# A minibinder on the strands and loops of an immunity protein

The binder covers a patch of strands, flanked by loops and a stretch of helix, on an immunity protein 35 domain-containing protein from unclassified Agreia. All structures and binding outcomes here come from computation, not experiment.

Target: MASTLDELARTLPGPLELRDRLRALAVLDAICGTRHLTYSFTASFSEGVALGRYDNGAGDYYFVFFDGGQTFVRVFDHESDLSPYANDGLWPGLVDGLPARLQQYVQMEKLGDEDYPLITLAMWHDGTGWKHGRPAPIDGVEPKPTDWPLSQVIAWSADAVATDRGRYWSRSLSAAAIAPILELRPLTRGIAESINPDVDWPFVERIAAYVGLPLEG

Starting binder: MLEEFLDIMKEKFKTLPIDEALDEFVRLAKERGIDLLLERVEQGVEYYKKNAKNDPKKALVLLRSIFLTLSGEAFYESAEFTNEVKEILESR

The two are predicted to dock like this:
């Protein structure tokens, strides 16, 4: 059993806080650019289900499904030893114990009989705490899940977000300028322009609707 | 252009049986050079049709599965499209 999963269960923010961090990051990305967004969020993925997404554009991504008081985090790290490509399938034990309601999200990427879910780490919250499976060794190989794609939503501060998102967008961001976004304050064009003077405001307005963030002015 | 393609497909889902609209989805995506993993999309439609016939719920699952690989602006455009298709199929 990888100590990573037990540590992650202790360090992941609660579901509401995680949702809000992903909502904030999605809005911040939309302010900074319209292409190659790392973070995306929709409050209306399907009936009663919200979805947050991370995609670094280099083969690593995660989804967070928020469904009826339950939350499912699934990560794909393309270099992970737990990769389904390396093992011709989902790593054994990885999703054992996943609530029935969330099991549909394991299979959602599957488009054919020979497809398998691309998951290298899985966590879920059933309303009482973060849980995980017990990935089993294969051929004596001890599973070592990787959680680095989740680091931004765990180590959360305006300074950390400003540093990371500034590096990605090649933009000088300040904690003060982005704080209204991270606090999910109603968004104004002025706030967006203070972060990016060339912001595509109509695009941001559309994204705010998907994120469920109110607009003022 | 993804947005224009999706607008056309909304009309196909209004007017055609679901299975035929999915066939048109594949055909038109190829014809217009839409940046999707078209081999996987073709396999997905085949997989759906093996397990369902004009089934609105399974078609929506397929569309959501197809679009999960999109990011950025395309993620949002496809999410809006899928929700509109849901409303279209529920009104038929």
């Amino acid at each position: 059993m990888a100590s990573t999963l037990d540590e992650l269960a202790r360090t992941l923010p609660g579901p509401l806080e995680l949702r809000d961090r992903l909502r904030a990051l999605a809005v911040l990305d939309a302010i900074c650019g319209t292409r190659h967004l790392t973070y995306s969020f929709t409050a209306s993925f399907s009936e009663g289900v919200a979805l947050g997404r991370y995609d670094n554009g280099a083969g690593d991504y995660y989804f967070v499904f928020f469904d009826g008081g339950q939350t499912f985090v699934r990560v794909f790290d393309h270099e992970s030893d737990l990769s389904p490509y390396a093992n011709d399938g989902l790593w054994p034990g990885l999703v054992d114990g996943l609530p029935a309601r969330l099991q549909q999200y394991v299979q959602m990427e599957k488009l054919g009989d020979e497809d398998y879910p691309l998951i290298t780490l899985a966590m879920w919250h059933d309303g009482t705490g973060w849980k995980h499976g017990r990935p089993a060794p294969i051929d004596g190989v001890e599973p070592k899940p990787t959680d680095w794609p989740l680091s931004q939503v765990i180590a959360w501060s305006a300074d950390a977000v400003a540093t990371d998102r500034g590096r990605y967008w090649s933009r000088s961001l300040s904690a003060a300028a982005i704080a209204p976004i991270l606090e999910l304050r109603p968004l104004t064009r002025g706030i967006a322009e203070s972060i990016n003077p060339d912001v595509d405001w109509p695009f941001v307005e559309r994204i705010a609707a998907y994120v469920g963030l109110p607009l003022e002015g | 252009m993804l947005e224009e393609f999706l607008d056309i497909m909304k009309e196909k889902f209004k007017t055609l049986p679901i299975d035929e609209a999915l066939d048109e989805f594949v055909r038109l995506a190829k014809e217009r050079g839409i940046d999707l993993l078209l081999e996987r999309v073709e396999q997905g439609v085949e997989y759906y049709k093996k397990n369902a016939k004009n089934d609105p719920k399974k078609a929506l699952v397929l569309l959501r599965s197809i679009f999960l690989t999109l990011s950025g602006e395309a993620f949002y455009e496809s999410a809006e499209f899928t929700n509109e298709v849901k409303e279209i199929l529920e009104s038929r």

The 92-residue binder meets this surface through its helices 3, 4 and 5 and the loop joining the last two. Each step changes the best design so far, which stays in place unless a variant is carried forward.

## Helix 5 and the loop before it

With G72H and E73L, predicted association with the target deteriorates sharply. The variant has no reliable pose. Binder E73 normally forms a salt bridge with target R206, which leucine cannot make, and histidine adds bulk where the loop glycine grazes target L37 and S40. Either could be responsible.

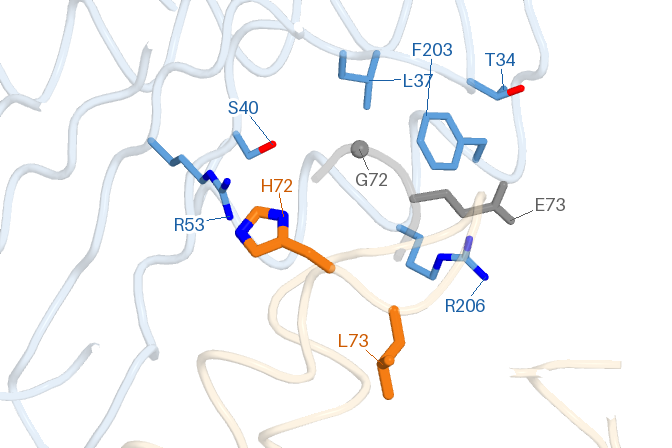
G72H and E73L overlaid on the earlier pose near target L37, F203 and R206, with old side chains gray, new ones orange and target residues blue. Dashes in these pictures mark polar contacts in a single prediction; the text goes by what most predictions agree on, which may be fewer bonds.

Next come T69S and S71N. They help predicted binding and are carried forward. At the end of helix 4, T69 only brushes target R53, whereas S69 hydrogen-bonds to the backbone of target L111. In the loop, N71 replaces glancing contacts with hydrogen bonds to the backbone of target H36 and L37. Both plausibly help by pairing with exposed backbone.

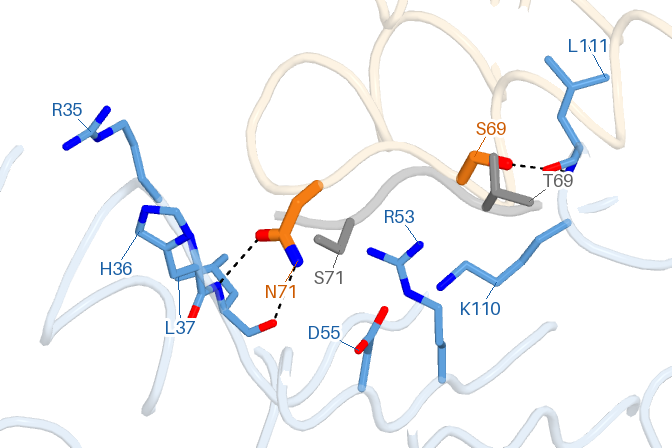
T69S and S71N with target H36, L37, R53 and L111.

The D19N, E80D variant's predicted affinity decreases. Position 19, in helix 2, is off the interface. In helix 5, D80 gains a hydrogen bond to target Y210, which E80 only skims in the current design, so the contacts do not explain the loss.

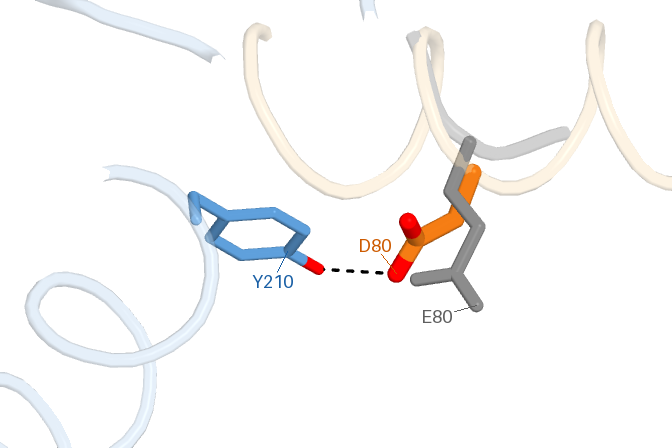
E80D beside target Y210.

The G72F, Y76W variant probably binds much worse. No dependable pose emerges. Binder Y76 lies against target S40, F41, I207 and Y210 and hydrogen-bonds to the F41 backbone; tryptophan is larger and lacks the hydroxyl. Both large replacements of G72 accompany a lost pose, suggesting little room there, though neither is tested alone.

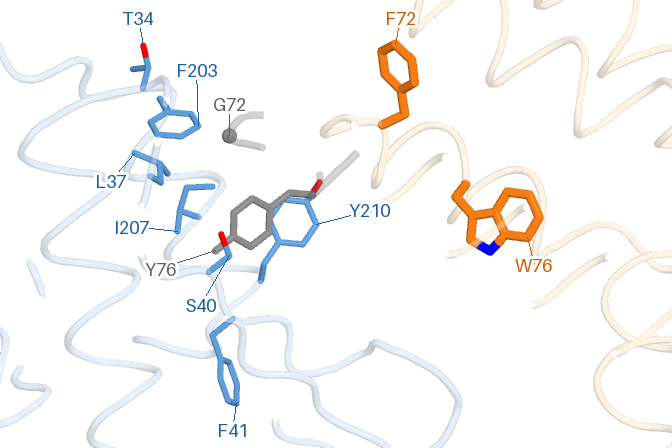
G72F and Y76W overlaid on the earlier pose near target L37, F41, I207 and Y210.

## Helices 3 and 4 and their surroundings

With L6Q and V61N, predicted association seems to hold, and the variant is set aside. Neither position, in helices 1 and 4 respectively, keeps contact with the target before or after, which may be why polar replacements are tolerated.

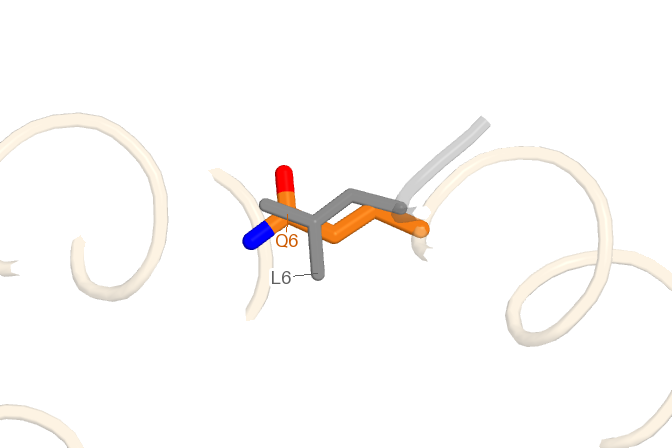
L6Q, with no target residue near enough to draw.

Consider L62V, N71F and E77N. They badly hurt predicted binding. The model cannot place this variant with confidence. Phenylalanine cannot reproduce the side-chain hydrogen bonding of N71 at target H36 and L37, making it the likeliest cause. L62 only grazes target L111, and E77 target R206 and Y210, but neither change is cleared.

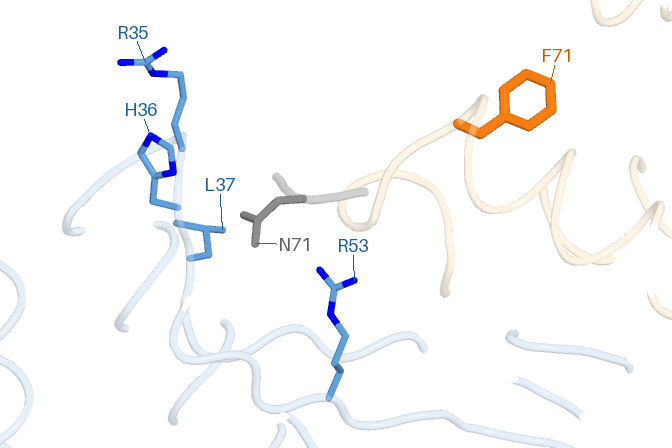
N71F overlaid on the earlier pose near target H36 and L37.

The R40M, L70R variant's predicted affinity falls steeply. In helix 3, M40 still rests on target L111 but loses arginine's hydrogen bond to that backbone. In the loop, R70 loses the bond that L70 makes through its own backbone to target R53, perhaps because two arginines repel. Binder N71 also stops leaning on target L37.

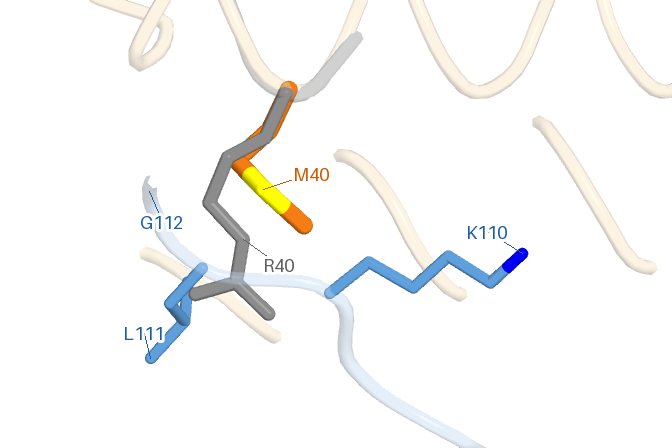
R40M near target K110, L111 and G112, with the old binder laid onto the new pose.

The Q43G, I66V, L68Q variant probably binds far less well. Its pose shifts. In helix 4, V66 no longer reaches target L111 as isoleucine does. Q68 keeps the backbone bond to target R53 but loses target K110 and sets a polar amide against the greasy target F63 and M108. Position 43 has little contact either way, though glycine may loosen helix 3.

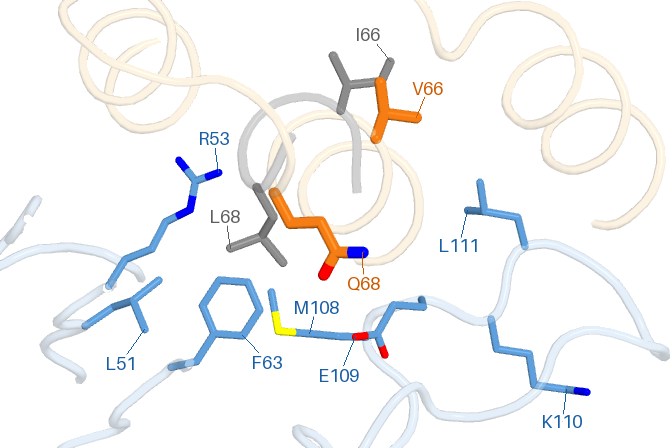
I66V and L68Q with target R53, F63, M108 and L111.

With E3Q, V61N and E77V, predicted association seems to improve, and all three are carried forward. Positions 3 and 61 stay clear of the target. V77, in helix 5, skims target Y210 much as glutamate does, while neighboring Y76 gains contact with target T42. Helix 5 may sit more snugly, but no single change can take the credit.

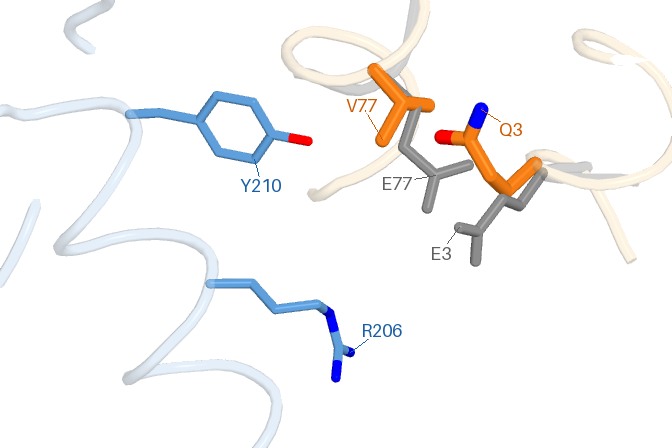
E3Q and E77V, with target R206 and Y210.

Now take R40L and V77M. They hurt predicted binding. Leucine, like methionine earlier, touches target L111 without hydrogen-bonding to it, which suggests that arginine's polar tip matters. M77 drifts from target Y210, and binder F75 loses target T42, so helix 5 may share the blame.

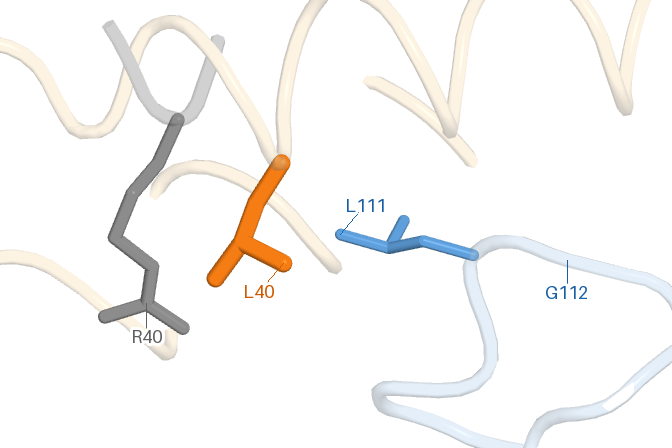
R40L beside target L111 and G112.

The V41Y, L68Q variant's predicted affinity drops greatly. Its pose is too uncertain to read. V41 in helix 3 only brushes target L111, and a tyrosine might crowd that spot. Glutamine again replaces the leucine that sits against target F63 and M108, supporting a preference for a nonpolar side chain there.

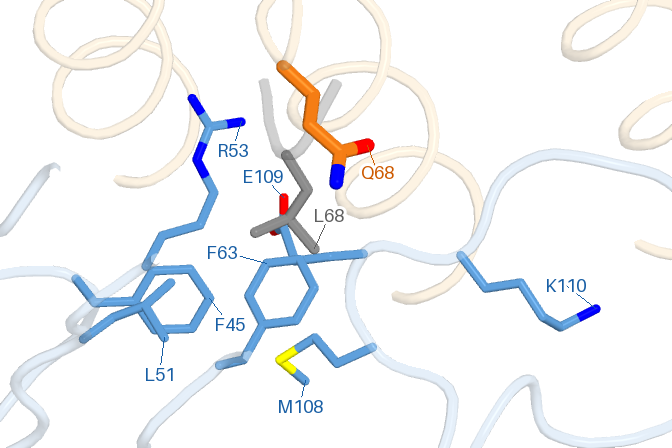
L68Q among target F45, F63 and M108.

The Y47L, Y48F, S69T variant probably binds much worse. In helix 3, L47 trades tyrosine's hydrogen bond to target D115 for contact with target L111, while position 48 remains off the interface. Restoring T69 forfeits serine's bond to the L111 backbone, and binder S65 and I66 lose their packing there too. New contacts with target E109 and F45 apparently do not compensate.

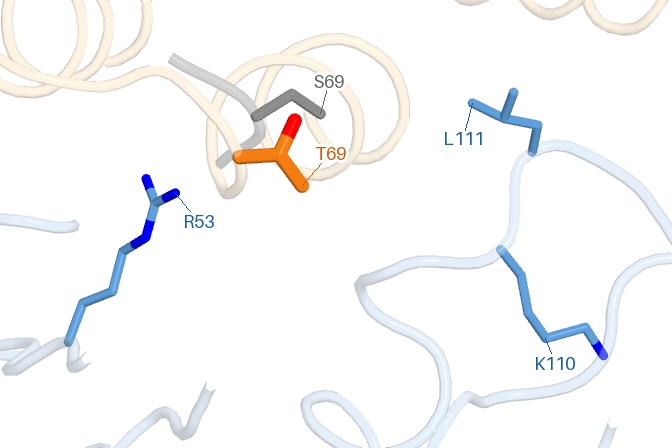
S69T with target R53, K110 and L111.

## The face of helix 4 and its flanks

With S65R and F67A, predicted association seems unchanged, and neither is kept. R65 retains serine's hydrogen bond to the backbone of target E109 and adds one to target K110, but loses the backbone pairing with target L111. A67 gives up the ring's contact with target F45, which binder L68 picks up. Binder K86 gains a salt bridge to target E47. Gains and losses may cancel.

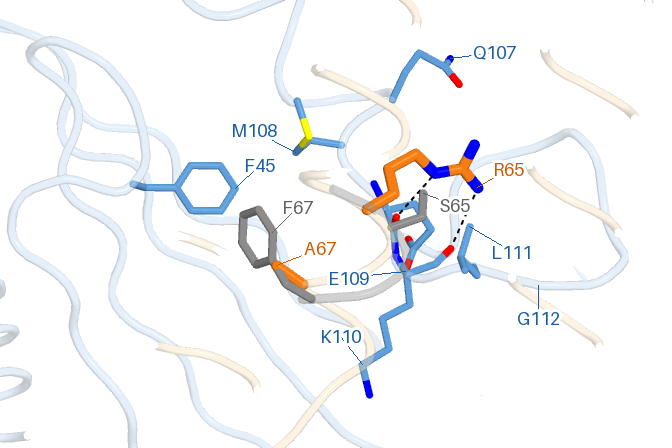
S65R and F67A with target F45, E109, K110 and L111.

Turn to K30R, Q43E and F67A. They leave predicted binding about the same and are not adopted. Positions 30 and 43 make no lasting contact. Once more, L68 meets target F45 when the phenylalanine goes, which may explain why that ring seems dispensable.

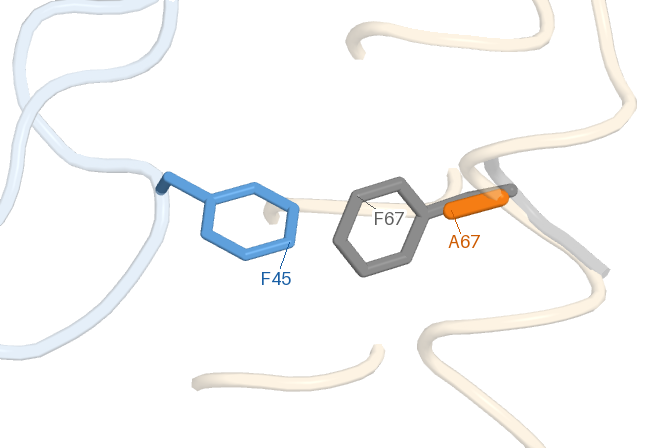
F67A beside target F45.

The L6Q, K30R, E80D variant's predicted affinity decreases sharply. Positions 6 and 30 are off the interface, and both changes have appeared in neutral variants, so suspicion falls on E80D. D80 again hydrogen-bonds to target Y210, while binder R64 and L68 lose target M108. The shorter side chain may reach Y210 at the cost of fit elsewhere.

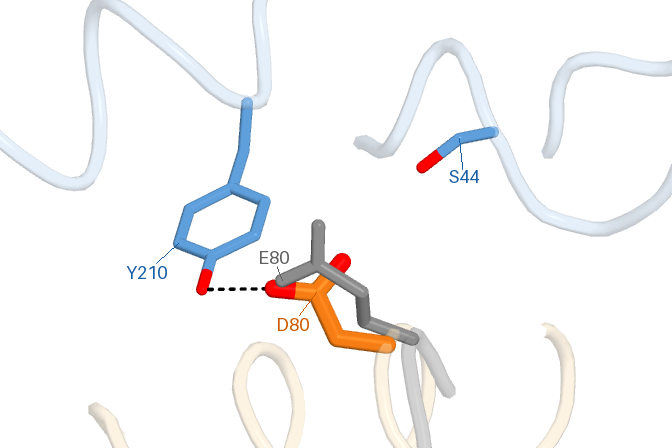
E80D near target S44 and Y210.

The R64V, S69M variant probably binds far worse. V64 keeps target F45 but no longer reaches target M108 as the long arginine does. M69 nestles against target Y61, E109 and L111, yet gives up serine's hydrogen bond. Added nonpolar contact seems a poor exchange for those losses.

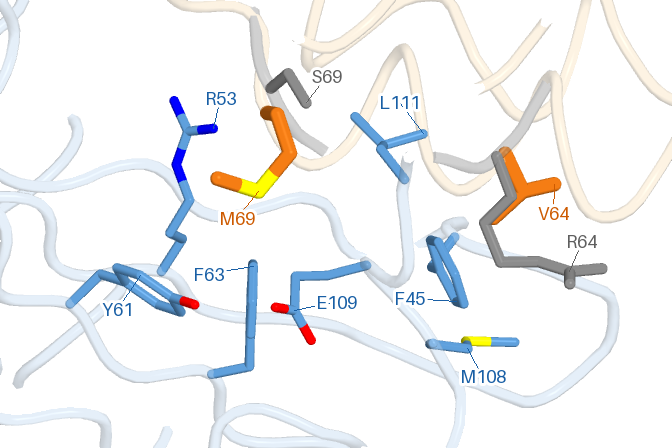
R64V and S69M with target F45, Y61, M108 and L111.

With L68V and N71V, predicted association deteriorates greatly. V68 still meets target F63 and M108 and gains target F45, but loses target E109 and K110; its branched side chain also suits a helix less well. V71 loses the bonds to target H36 and L37. Nearby, binder R64, S65 and F67 each shed packing, suggesting that helix 4 is reseated.

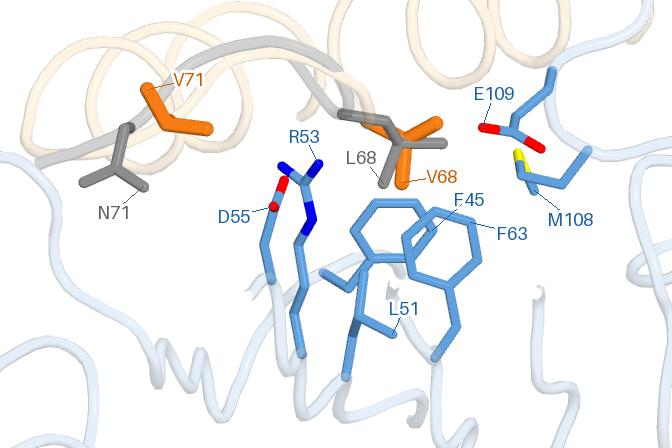
L68V and N71V with target R53, F63, M108 and E109.

## The whole interface

The best design overall carries E3Q, V61N, T69S, S71N and E77V. It is predicted to bind far better than the start, with a confidently modelled interface.

Final binder: MLQEFLDIMKEKFKTLPIDEALDEFVRLAKERGIDLLLERVEQGVEYYKKNAKNDPKKALNLLRSIFLSLNGEAFYVSAEFTNEVKEILESR

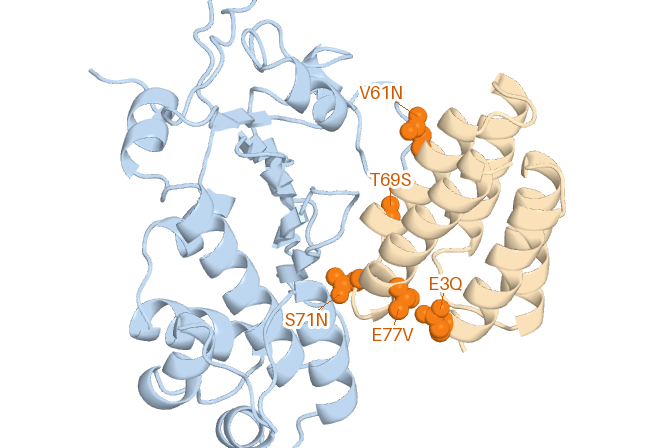
The final complex, with the target pale blue, the binder pale orange and side chains that differ from the start as orange spheres.

Because changes come in groups, preferences at single positions are inferences. The predictions favor a binder that hydrogen-bonds to the target's exposed loop backbone: a long arginine at 40 and a small serine at 69 for target L111, and asparagine at 71 for target H36 and L37. Binder Y47 adds a bond to target D115.

Between these anchors, the predictions favor leucine at 68 against target F63 and M108, supported by R64 and I66, with the backbone of L68 and L70 bonded to target R53. In helix 5, aromatic F75 and Y76 cover the target strand from S40 to T42, and acidic E73 pairs with target R206. Positions 65 and 67 appear more flexible in what they accept.

The predictions argue against bulk at 72, glutamine or valine at 68, arginine at 70, aspartate at 80, and nonpolar replacements for the hydrogen-bonding side chains at 40, 47, 69 and 71.